# An antibody Fv against a Crp-type helix-turn-helix protein

One serine, set in a target loop just after a pair of glutamates, has four residues of the starting antibody gathered around it. The target is an HTH crp-type domain-containing protein from Gammaproteobacteria, possibly a single domain of it. All structures and binding effects here are computed predictions and should not be taken as experimental results.

Target: MIALLEDVTFSAIDTRLSKVLLAEESGIITLTHQELATKLGSAREVISRHLKRFEAYGWVSLNRGTVTLLDTEALGKIADKH

Starting Fv: VH: QVQLQQSGAEVKKPGSSVKVSCKASGGNSSKYFISWVRQAPGQGLEWMGGIVPLTGLTNYAQKFQGRVTITADESTSTAYMELSSLRSEDTAVYYCAQNIIKEEYFEYWGKGTLVTVSS VL: SYVLTQPPSASGTPGQRVAISCSGSNSKIGGHKVHWYQQLPGAAPKLLIYSNNKRPSGVPDRFSGSNSGTSASLAISRLQSEDEADYYCAAGVRPNKGAVFGGGTKVTVL

The predicted pose of the binder on its target:
């Protein structure tokens, strides 16, 4: 139950977050988790949780104030989901 | 356009270390991955490792793990590769090569640094 | 570990078409964008084809690339003497995985 509900909510934010990350031309996003949350109309804690899941999947690397894209094909597949 | 300027050729003795530099000029960003690729005489291209200068994220090919150290100075746009415990089979041309992380191909290459290891 | 395999050599006479294959050790080449580098004698490699089939500015249109899913290919049409070089295929470069090159193909123009 809880995992299914989290997966559904996570998928909605995953798509929007992936699109914002992929819009960056270079593949390094110099935005804080708070700045990303503001851009997505979400809470910082939610964005941080989604980014940590992306890092666990090996799709990004997280550093203070940066998100480095590691697997743009995986992110692209998520961004294309509707 | 980015140009990658490498330090000059070196002659080294077995057991010593070499440190090769690669300075990026003409670009406006540190948002890239810079790699070291070597080529022994008559041989193919061999990736050794790389660094994201902005974050310090490093990765090394398993073959060179423990012997290679890659560093970067973002303020001077210069990357360094240090290879220790040199052997004669380390005689090669060492290239730096750069990709915009999102683009995943080496768009720019240095001209190479010949390192000769001989007694 | 992932290996890219190329023929060690290929040859042709001026005006002919030469093709070079690139295959992956686990048959996953179609899930990757394949890039090609040209290395002229005594020179550094340079980007020739990227993302399977795209040419950077300055690369003549007689160079073309494809990826069928099981094999990638570089084709040189209207072969010229200056095309004599080594050609390397490569998988995508990623900071957490590095880079993989094929063994290289020496193209000789007869």
């Amino acid at each position: 139950m809880i995992a299914l509900l989290e997966d559904v909510t996570f998928s909605a934010i995953d798509t929007r977050l992936s699109k914002v990350l992929l819009a960056e031309e270079s593949g390094i996003i110099t935005l804080t988790h708070q700045e990303l949350a503001t851009k997505l109309g979400s809470a910082r804690e939610v964005i941080s949780r989604h980014l940590k899941r992306f890092e666990a999947y090996g799709w990004v690397s997280l550093n203070r104030g940066t998100v480095t894209l590691l697997d743009t094909e995986a992110l692209g597949k998520i961004a294309d989901k509707h | 356009q980015v140009q990658l300027q490498q330090s000059g050729a070196e002659v080294k003795k077995p057991g010593s270390s070499v440190k090769v530099s690669c300075k990026a000029s003409g670009g406006n960003s540190s948002k890239y991955f810079i790699s070291w690729v070597r080529q022994a005489p008559g041989q193919g291209l061999e990736w050794m490792g790389g660094i994201v200068p902005l974050t310090g994220l490093t990765n090394y090919a398993q073959k060179f793990q423990g012997r290679v150290t890659i560093t970067a100075d973002e303020s001077t746009s210069t990357a360094y590769m240090e290879l220790s415990s040199l052997r004669s089979e380390d005689t090669a041309v060492y290239y730096c090569a750069q990709n915009i992380i999102k683009e995943e191909y080496f768009e720019y290459w240095g001209k190479g640094t010949l390192v000769t290891v001989s007694s | 570990s992932y290996v890219l395999t190329q023929p060690p050599s290929a040859s042709g006479t001026p005006g002919q078409r030469v093709a070079i294959s690139c295959s992956g050790s686990n048959s996953k080449i179609g899930g990757h964008k394949v890039h090609w580098y040209q290395q002229l004698p005594g020179a550094a490699p340079k980007l020739l084809i990227y993302s399977n089939n795209k040419r950077p500015s300055g690369v003549p249109d007689r160079f073309s690339g494809s990826n069928s899913g099981t094999s990638a290919s570089l084709a040189i049409s209207r072969l010229q003497s200056e095309d004599e070089a080594d050609y390397y295929c490569a998988a995508g470069v990623r900071p957490n995985k590095g880079a993989v090159f094929g063994g290289g193909t020496k193209v000789t123009v007869l």

Numbering is sequential along each chain. Binder residues carry a VH or VL label, and unlabelled residues belong to the target. That serine is Ser26, and its loop meets CDR-H1 and CDR-H3. CDR-H2 reaches Ile28 and Asn63, while CDR-L3 covers Leu70, Asp71 and Glu73. Each mutant is made from, and compared with, the best design so far, the incumbent.

## 1. VH T58I

VH Thr58, in CDR-H2, has no steady contact with the target. The replacement is predicted to leave the binder holding on more tightly, and it is kept.

The isoleucine makes no steady contact either. Elsewhere, VH Thr55 gains packing on Ile28 and VL Arg94 on Asp71, while VH Ile101 and VH Lys102 lose their backbone hydrogen bonds with Ser26. These shifts do not clearly explain the gain.

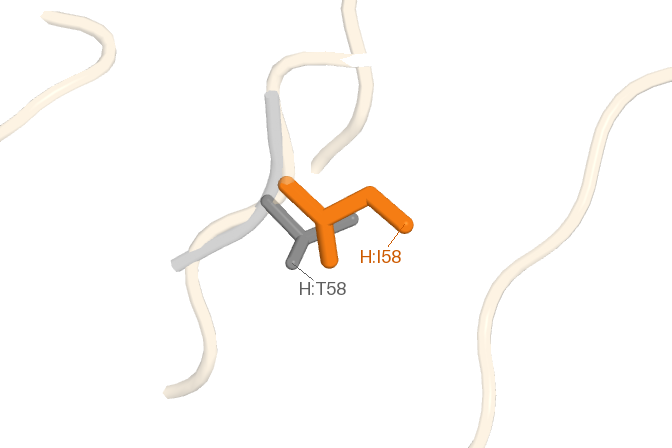
VH T58I, with the old side chain gray and the new one orange; target residues, blue in these close-ups, are too distant to appear here. These views use one predicted model apiece and draw its polar contacts as dashes; the text goes by what most predictions agree on, which may be fewer bonds.

## 2. VL N96D

VL Asn96, in CDR-L3, rests against Leu70. From what the model says, aspartate here likely enhances binding, so this mutant becomes the incumbent.

VL Asp96, nearly the same shape, still lies on Leu70. VL Arg94 gains a hydrogen bond to the Leu70 backbone, and VH Ile101 recovers its backbone bond with Ser26. The carboxylate forms no salt bridge with the target, so it may help by settling its own loop.

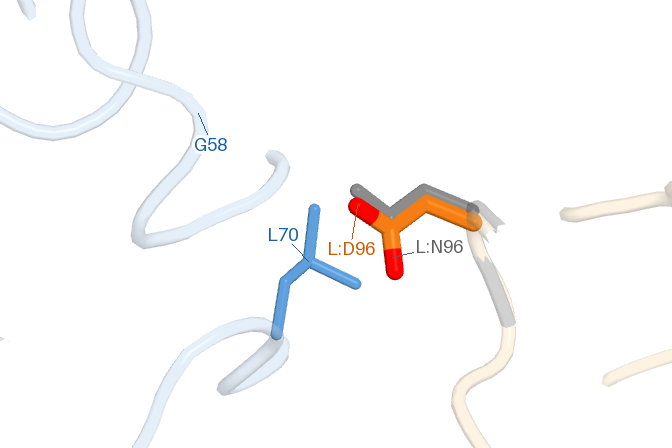
VL N96D beside target Gly58 and Leu70.

## 3. VH Y32R and VH T55N

VH Tyr32, in CDR-H1, has no steady target contact. VH Thr55, in CDR-H2, lies against Ile28 and Thr66, and its backbone hydrogen-bonds to Arg64. For the binder carrying both replacements, predicted association is favored over the incumbent, and both go forward.

VH Arg32 also stays off the target. VH Asn55 bonds through its backbone to Asn63 and Arg64, and through its side chain to Thr66 and Thr68. VH Leu57 now leans on Thr68, though VH Leu54 loses a backbone bond to Arg64. An amide can both donate and accept hydrogen bonds, which suits two threonine hydroxyls. That is a plausible source of the gain, but the pairing prevents assigning credit.

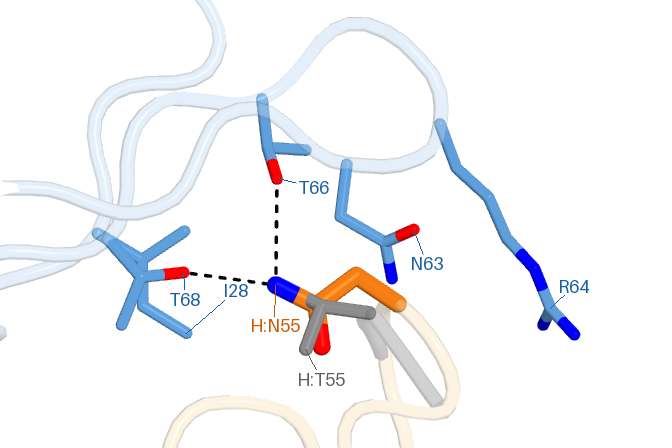
VH T55N among target Ile28, Asn63, Arg64, Thr66 and Thr68.

## 4. VH K102W

VH Lys102, in CDR-H3, hydrogen-bonds to the backbone of Leu22 and Glu24 and lies along Glu25, Gly27 and Leu69. With tryptophan in its place, predicted binding is sharply reduced, and the incumbent stands.

The model cannot place this mutant with confidence. Lysine's slender chain delivers a positive charge to carbonyls at the end of a helix, and a bulky, neutral indole presumably cannot do the same.

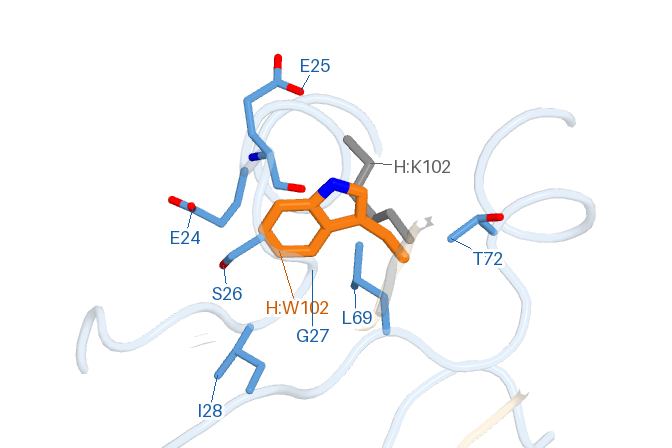
VH K102W laid onto the incumbent's pose, near target Glu24 through Ile28, Leu69 and Thr72.

## 5. VH G56F

VH Gly56, in CDR-H2, only grazes Asn63 and Arg64. Phenylalanine probably leaves the binder holding about as tightly in the model, and is not kept.

The ring settles against Arg64, but VH Asn55 loses its backbone bond to that residue. The two effects may cancel.

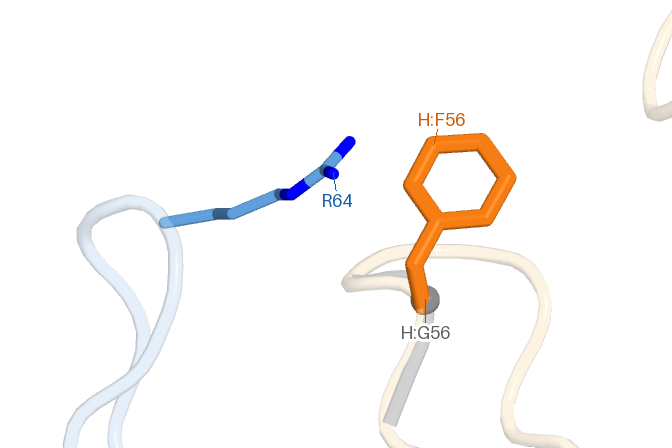
VH G56F next to target Arg64.

## 6. VH G56K

The same glycine, with its glancing contact on Asn63 and Arg64, now becomes lysine. The model suggests little or no effect on binding, so the glycine stays.

VH Lys56 also lies against Arg64. Since both a ring and a cation fit without benefit, this position probably sits at a permissive rim of the interface.

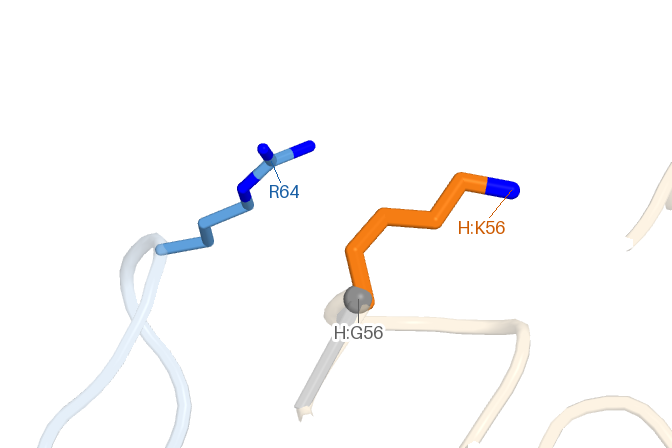
VH G56K next to target Arg64.

## 7. VH N55Y and VL R94K

VH Asn55 bonds to Asn63, Arg64, Thr66 and Thr68. VL Arg94 lies against Leu70 and Asp71, bonding to the backbone of the first and forming a salt bridge with the second. For this double mutant, computed association is strongly disfavored, and neither replacement is retained.

No reliable pose emerges. Tyrosine may be too large for the asparagine's niche, and lysine keeps the charge but lacks arginine's broad array of donors. Either or both could be responsible.

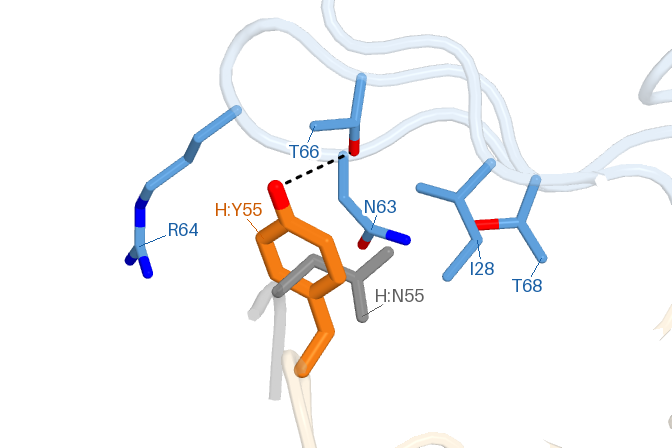
VH N55Y with target Ile28, Asn63, Arg64, Thr66 and Thr68.

## 8. VH I100V

VH Ile100, in CDR-H3, rests on Ser26. With valine there, predicted binding is essentially maintained, and the incumbent is unchanged.

Valine makes the same contact, so the extra carbon of isoleucine seems to add little.

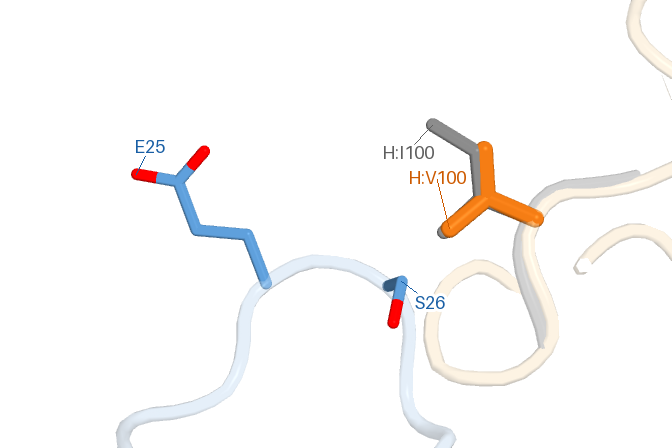
VH I100V beside target Glu25 and Ser26.

## 9. VH N55E

This replacement takes VH Asn55 alone, with its bonds to Asn63, Arg64, Thr66 and Thr68. Glutamate is predicted to leave the binder holding much less tightly, and is dropped.

VH Glu55 bonds to Ser61 and Thr68 and stays in touch with Asn63, but the Arg64 and Thr66 bonds are gone. VH Leu57 and VH Ile101 both come off Thr68, while VH Glu104 picks up a bond to Thr72. Added length or negative charge could be at fault.

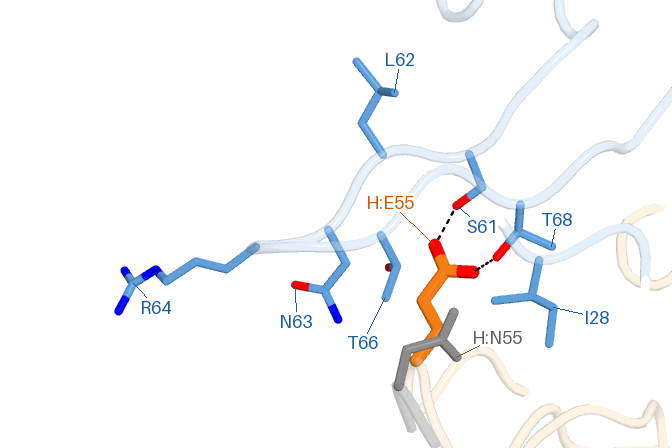
VH N55E with target Ile28, Ser61 through Arg64, Thr66 and Thr68.

## 10. VH N55F and VH L57S

VH Asn55 holds its network from Asn63 to Thr68, and VH Leu57 covers Thr68. According to the model, replacing both likely diminishes binding severely, so the incumbent remains.

The mutant's placement is uncertain. Phenylalanine cannot hydrogen-bond to the threonines, and serine offers little surface for packing, but their effects cannot be separated.

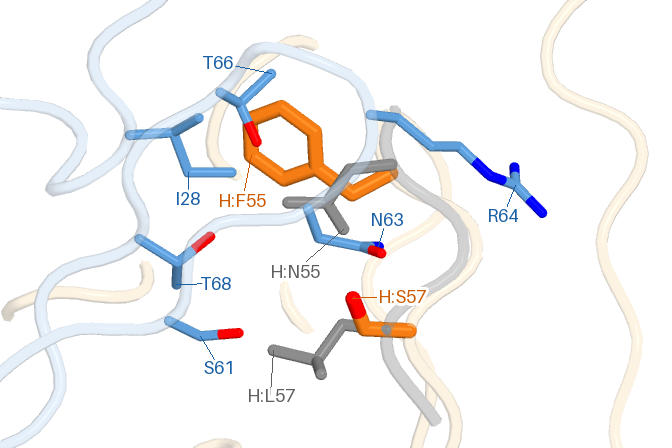
VH N55F and VH L57S laid onto the incumbent's pose, near target Ile28, Ser61, Asn63, Arg64, Thr66 and Thr68.

## 11. VH V52L and VL R94H

VH Val52, in CDR-H2, just brushes Ile28, while VL Arg94 grips Leu70 and Asp71. For the binder carrying this pair, predicted association is disfavored, and both are set aside.

VH Leu52 does pack against Ile28 and Thr68. VL His94, shorter than arginine and mostly neutral, scarcely reaches Leu70 and loses both the hydrogen bond and the salt bridge. That loss looks the likelier cause, though neither replacement is tested alone.

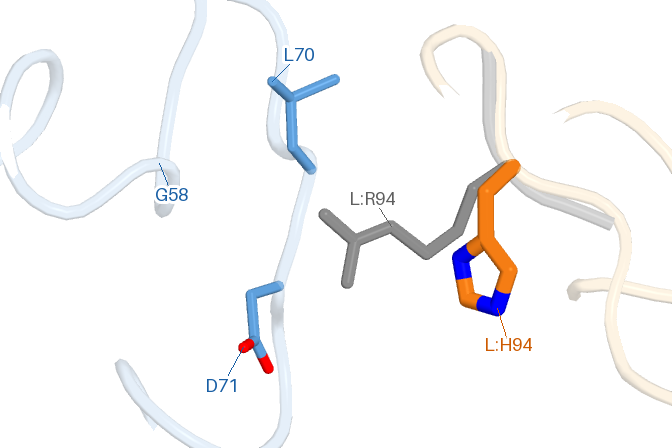
VL R94H near target Gly58, Leu70 and Asp71.

## 12. VH I101S

VH Ile101, in CDR-H3, shares a backbone hydrogen bond with Ser26 and packs against Gly27, Ile28 and Thr68. With serine substituted, modelled binding is reduced, and the isoleucine stays.

VH Ser101 only skims Glu25 and Ser26. VH Ile100 leaves Ser26, and VH Lys102 loses its Glu24 bond and Gly27 contact while gaining packing on Leu22. VH Lys31 finds Thr30 and a salt bridge with Glu24, evidently without making up the loss. The isoleucine's nonpolar bulk probably keeps CDR-H3 seated.

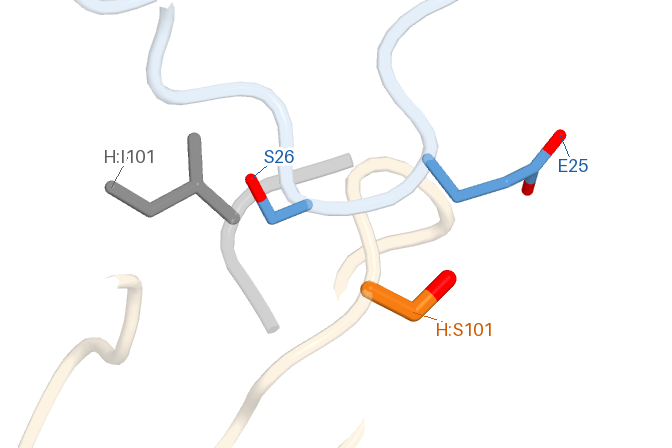
VH I101S near target Glu25 and Ser26, with the incumbent laid onto the mutant's pose.

## 13. VH V52Y and VH L57D

VH Val52 lightly touches Ile28, and VH Leu57 leans on Thr68. Together, the replacements are expected to leave the binder holding far less tightly, and neither is kept.

The model finds no convincing pose. Tyrosine may crowd Ile28, or aspartate may put a charge where nonpolar packing is needed; the pair cannot tell us which.

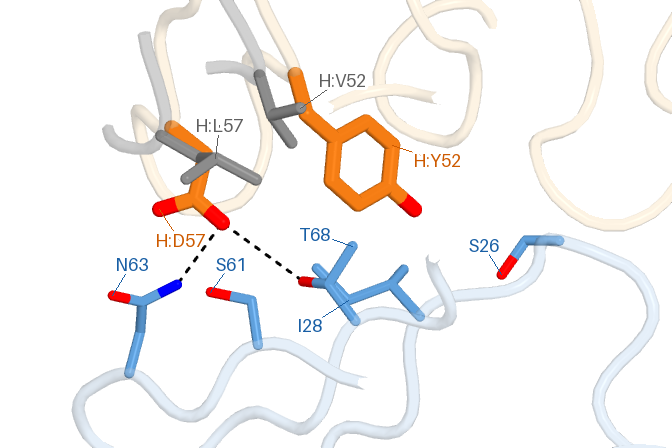
VH V52Y and VH L57D with target Ser26, Ile28, Ser61, Asn63 and Thr68.

## 14. VH N55Q

Here the amide of VH Asn55, bonded to Thr66 and Thr68, moves out by one methylene. From what the model says, this likely weakens binding greatly, and the asparagine is retained.

VH Gln55 bonds to the side chain and backbone of Ser61 and keeps its backbone bond to Asn63. The bonds to Arg64 and both threonines disappear, and VH Leu57 leaves Thr68. Neutral glutamine fares much like glutamate, which points to length more than charge as the problem.

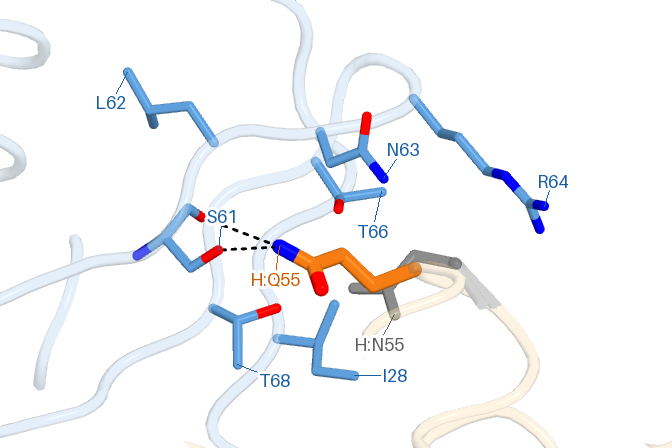
VH N55Q with target Ile28, Ser61 through Arg64, Thr66 and Thr68.

## 15. VL P95R

VL Pro95, in CDR-L3, sits on Leu70. For the arginine mutant, predicted association falls far below that of the incumbent, which stays in place.

VL Arg95 bonds to the backbone of target Tyr57, and its neighbors VL Arg94 and VL Asp96 both lose their hold on Leu70. VL Arg94 gains a salt bridge with Glu73, and VH Lys102 gains contact with Thr72. Proline presumably supplies both a nonpolar face and the rigidity that keeps this loop on the leucine.

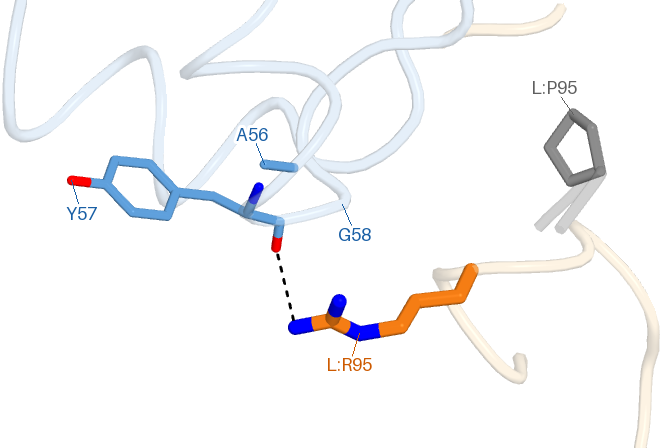
VL P95R near target Ala56, Tyr57 and Gly58, with the incumbent laid onto the mutant's pose.

## 16. VL D96G

VL Asp96 lies against Leu70. With glycine in its place, computed binding is greatly reduced, and the mutant is discarded.

VL Gly96 hardly meets Leu70. VL Arg94 again loses Leu70 and gains the Glu73 bridge, while VH Ile101 leaves Thr68 and VH Leu57 picks up Ser61. Asparagine and aspartate both pack here, so removing the side chain probably costs contact and loosens the loop.

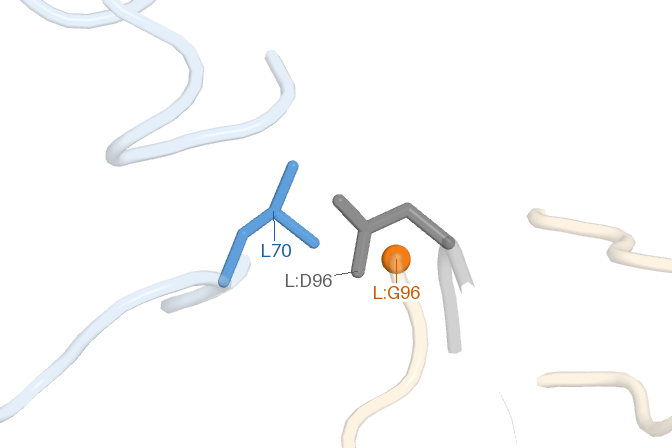
VL D96G beside target Leu70.

## The final design

The best design is the mutant from trial 3, carrying VH Y32R, VH T55N, VH T58I and VL N96D. Its interface is modelled with confidence, and it is predicted to bind far better than the starting Fv.

Final Fv: VH: QVQLQQSGAEVKKPGSSVKVSCKASGGNSSKRFISWVRQAPGQGLEWMGGIVPLNGLINYAQKFQGRVTITADESTSTAYMELSSLRSEDTAVYYCAQNIIKEEYFEYWGKGTLVTVSS VL: SYVLTQPPSASGTPGQRVAISCSGSNSKIGGHKVHWYQQLPGAAPKLLIYSNNKRPSGVPDRFSGSNSGTSASLAISRLQSEDEADYYCAAGVRPDKGAVFGGGTKVTVL

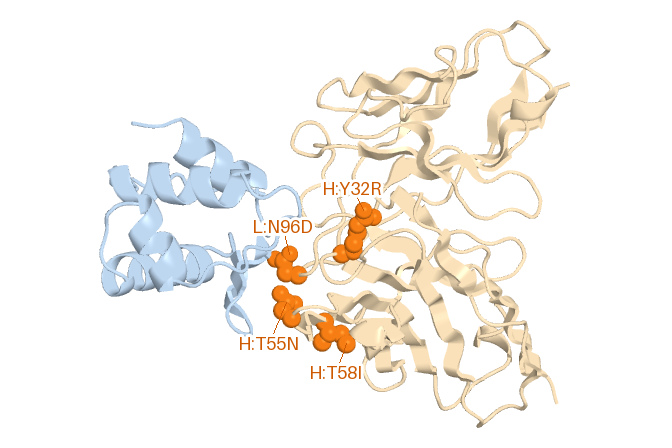
The final complex, with the target pale blue, the binder pale orange and the side chains that differ from the start as orange spheres.

## What this target wants

The predictions favor holding three patches together. At the Ser26 loop, they favor a nonpolar VH Ile101 against Ile28 and Thr68, with VH Lys102 reaching the backbone of Leu22 and Glu24. At Thr66 and Thr68, they favor the short amide of VH Asn55, with VH Leu57 alongside. At Leu70 and Asp71, they favor VL Pro95 and VL Asp96 covering the leucine and VL Arg94 bonding to both. The evidence for VH Leu57 and VL Arg94 comes only from paired replacements.

VH 56 appears tolerant, and VH 100 accepts valine. The predictions argue against longer side chains at VH 55, a small polar one at VH 101, a bulky ring at VH 102, and anything that lifts CDR-L3 off Leu70, even in exchange for a new salt bridge.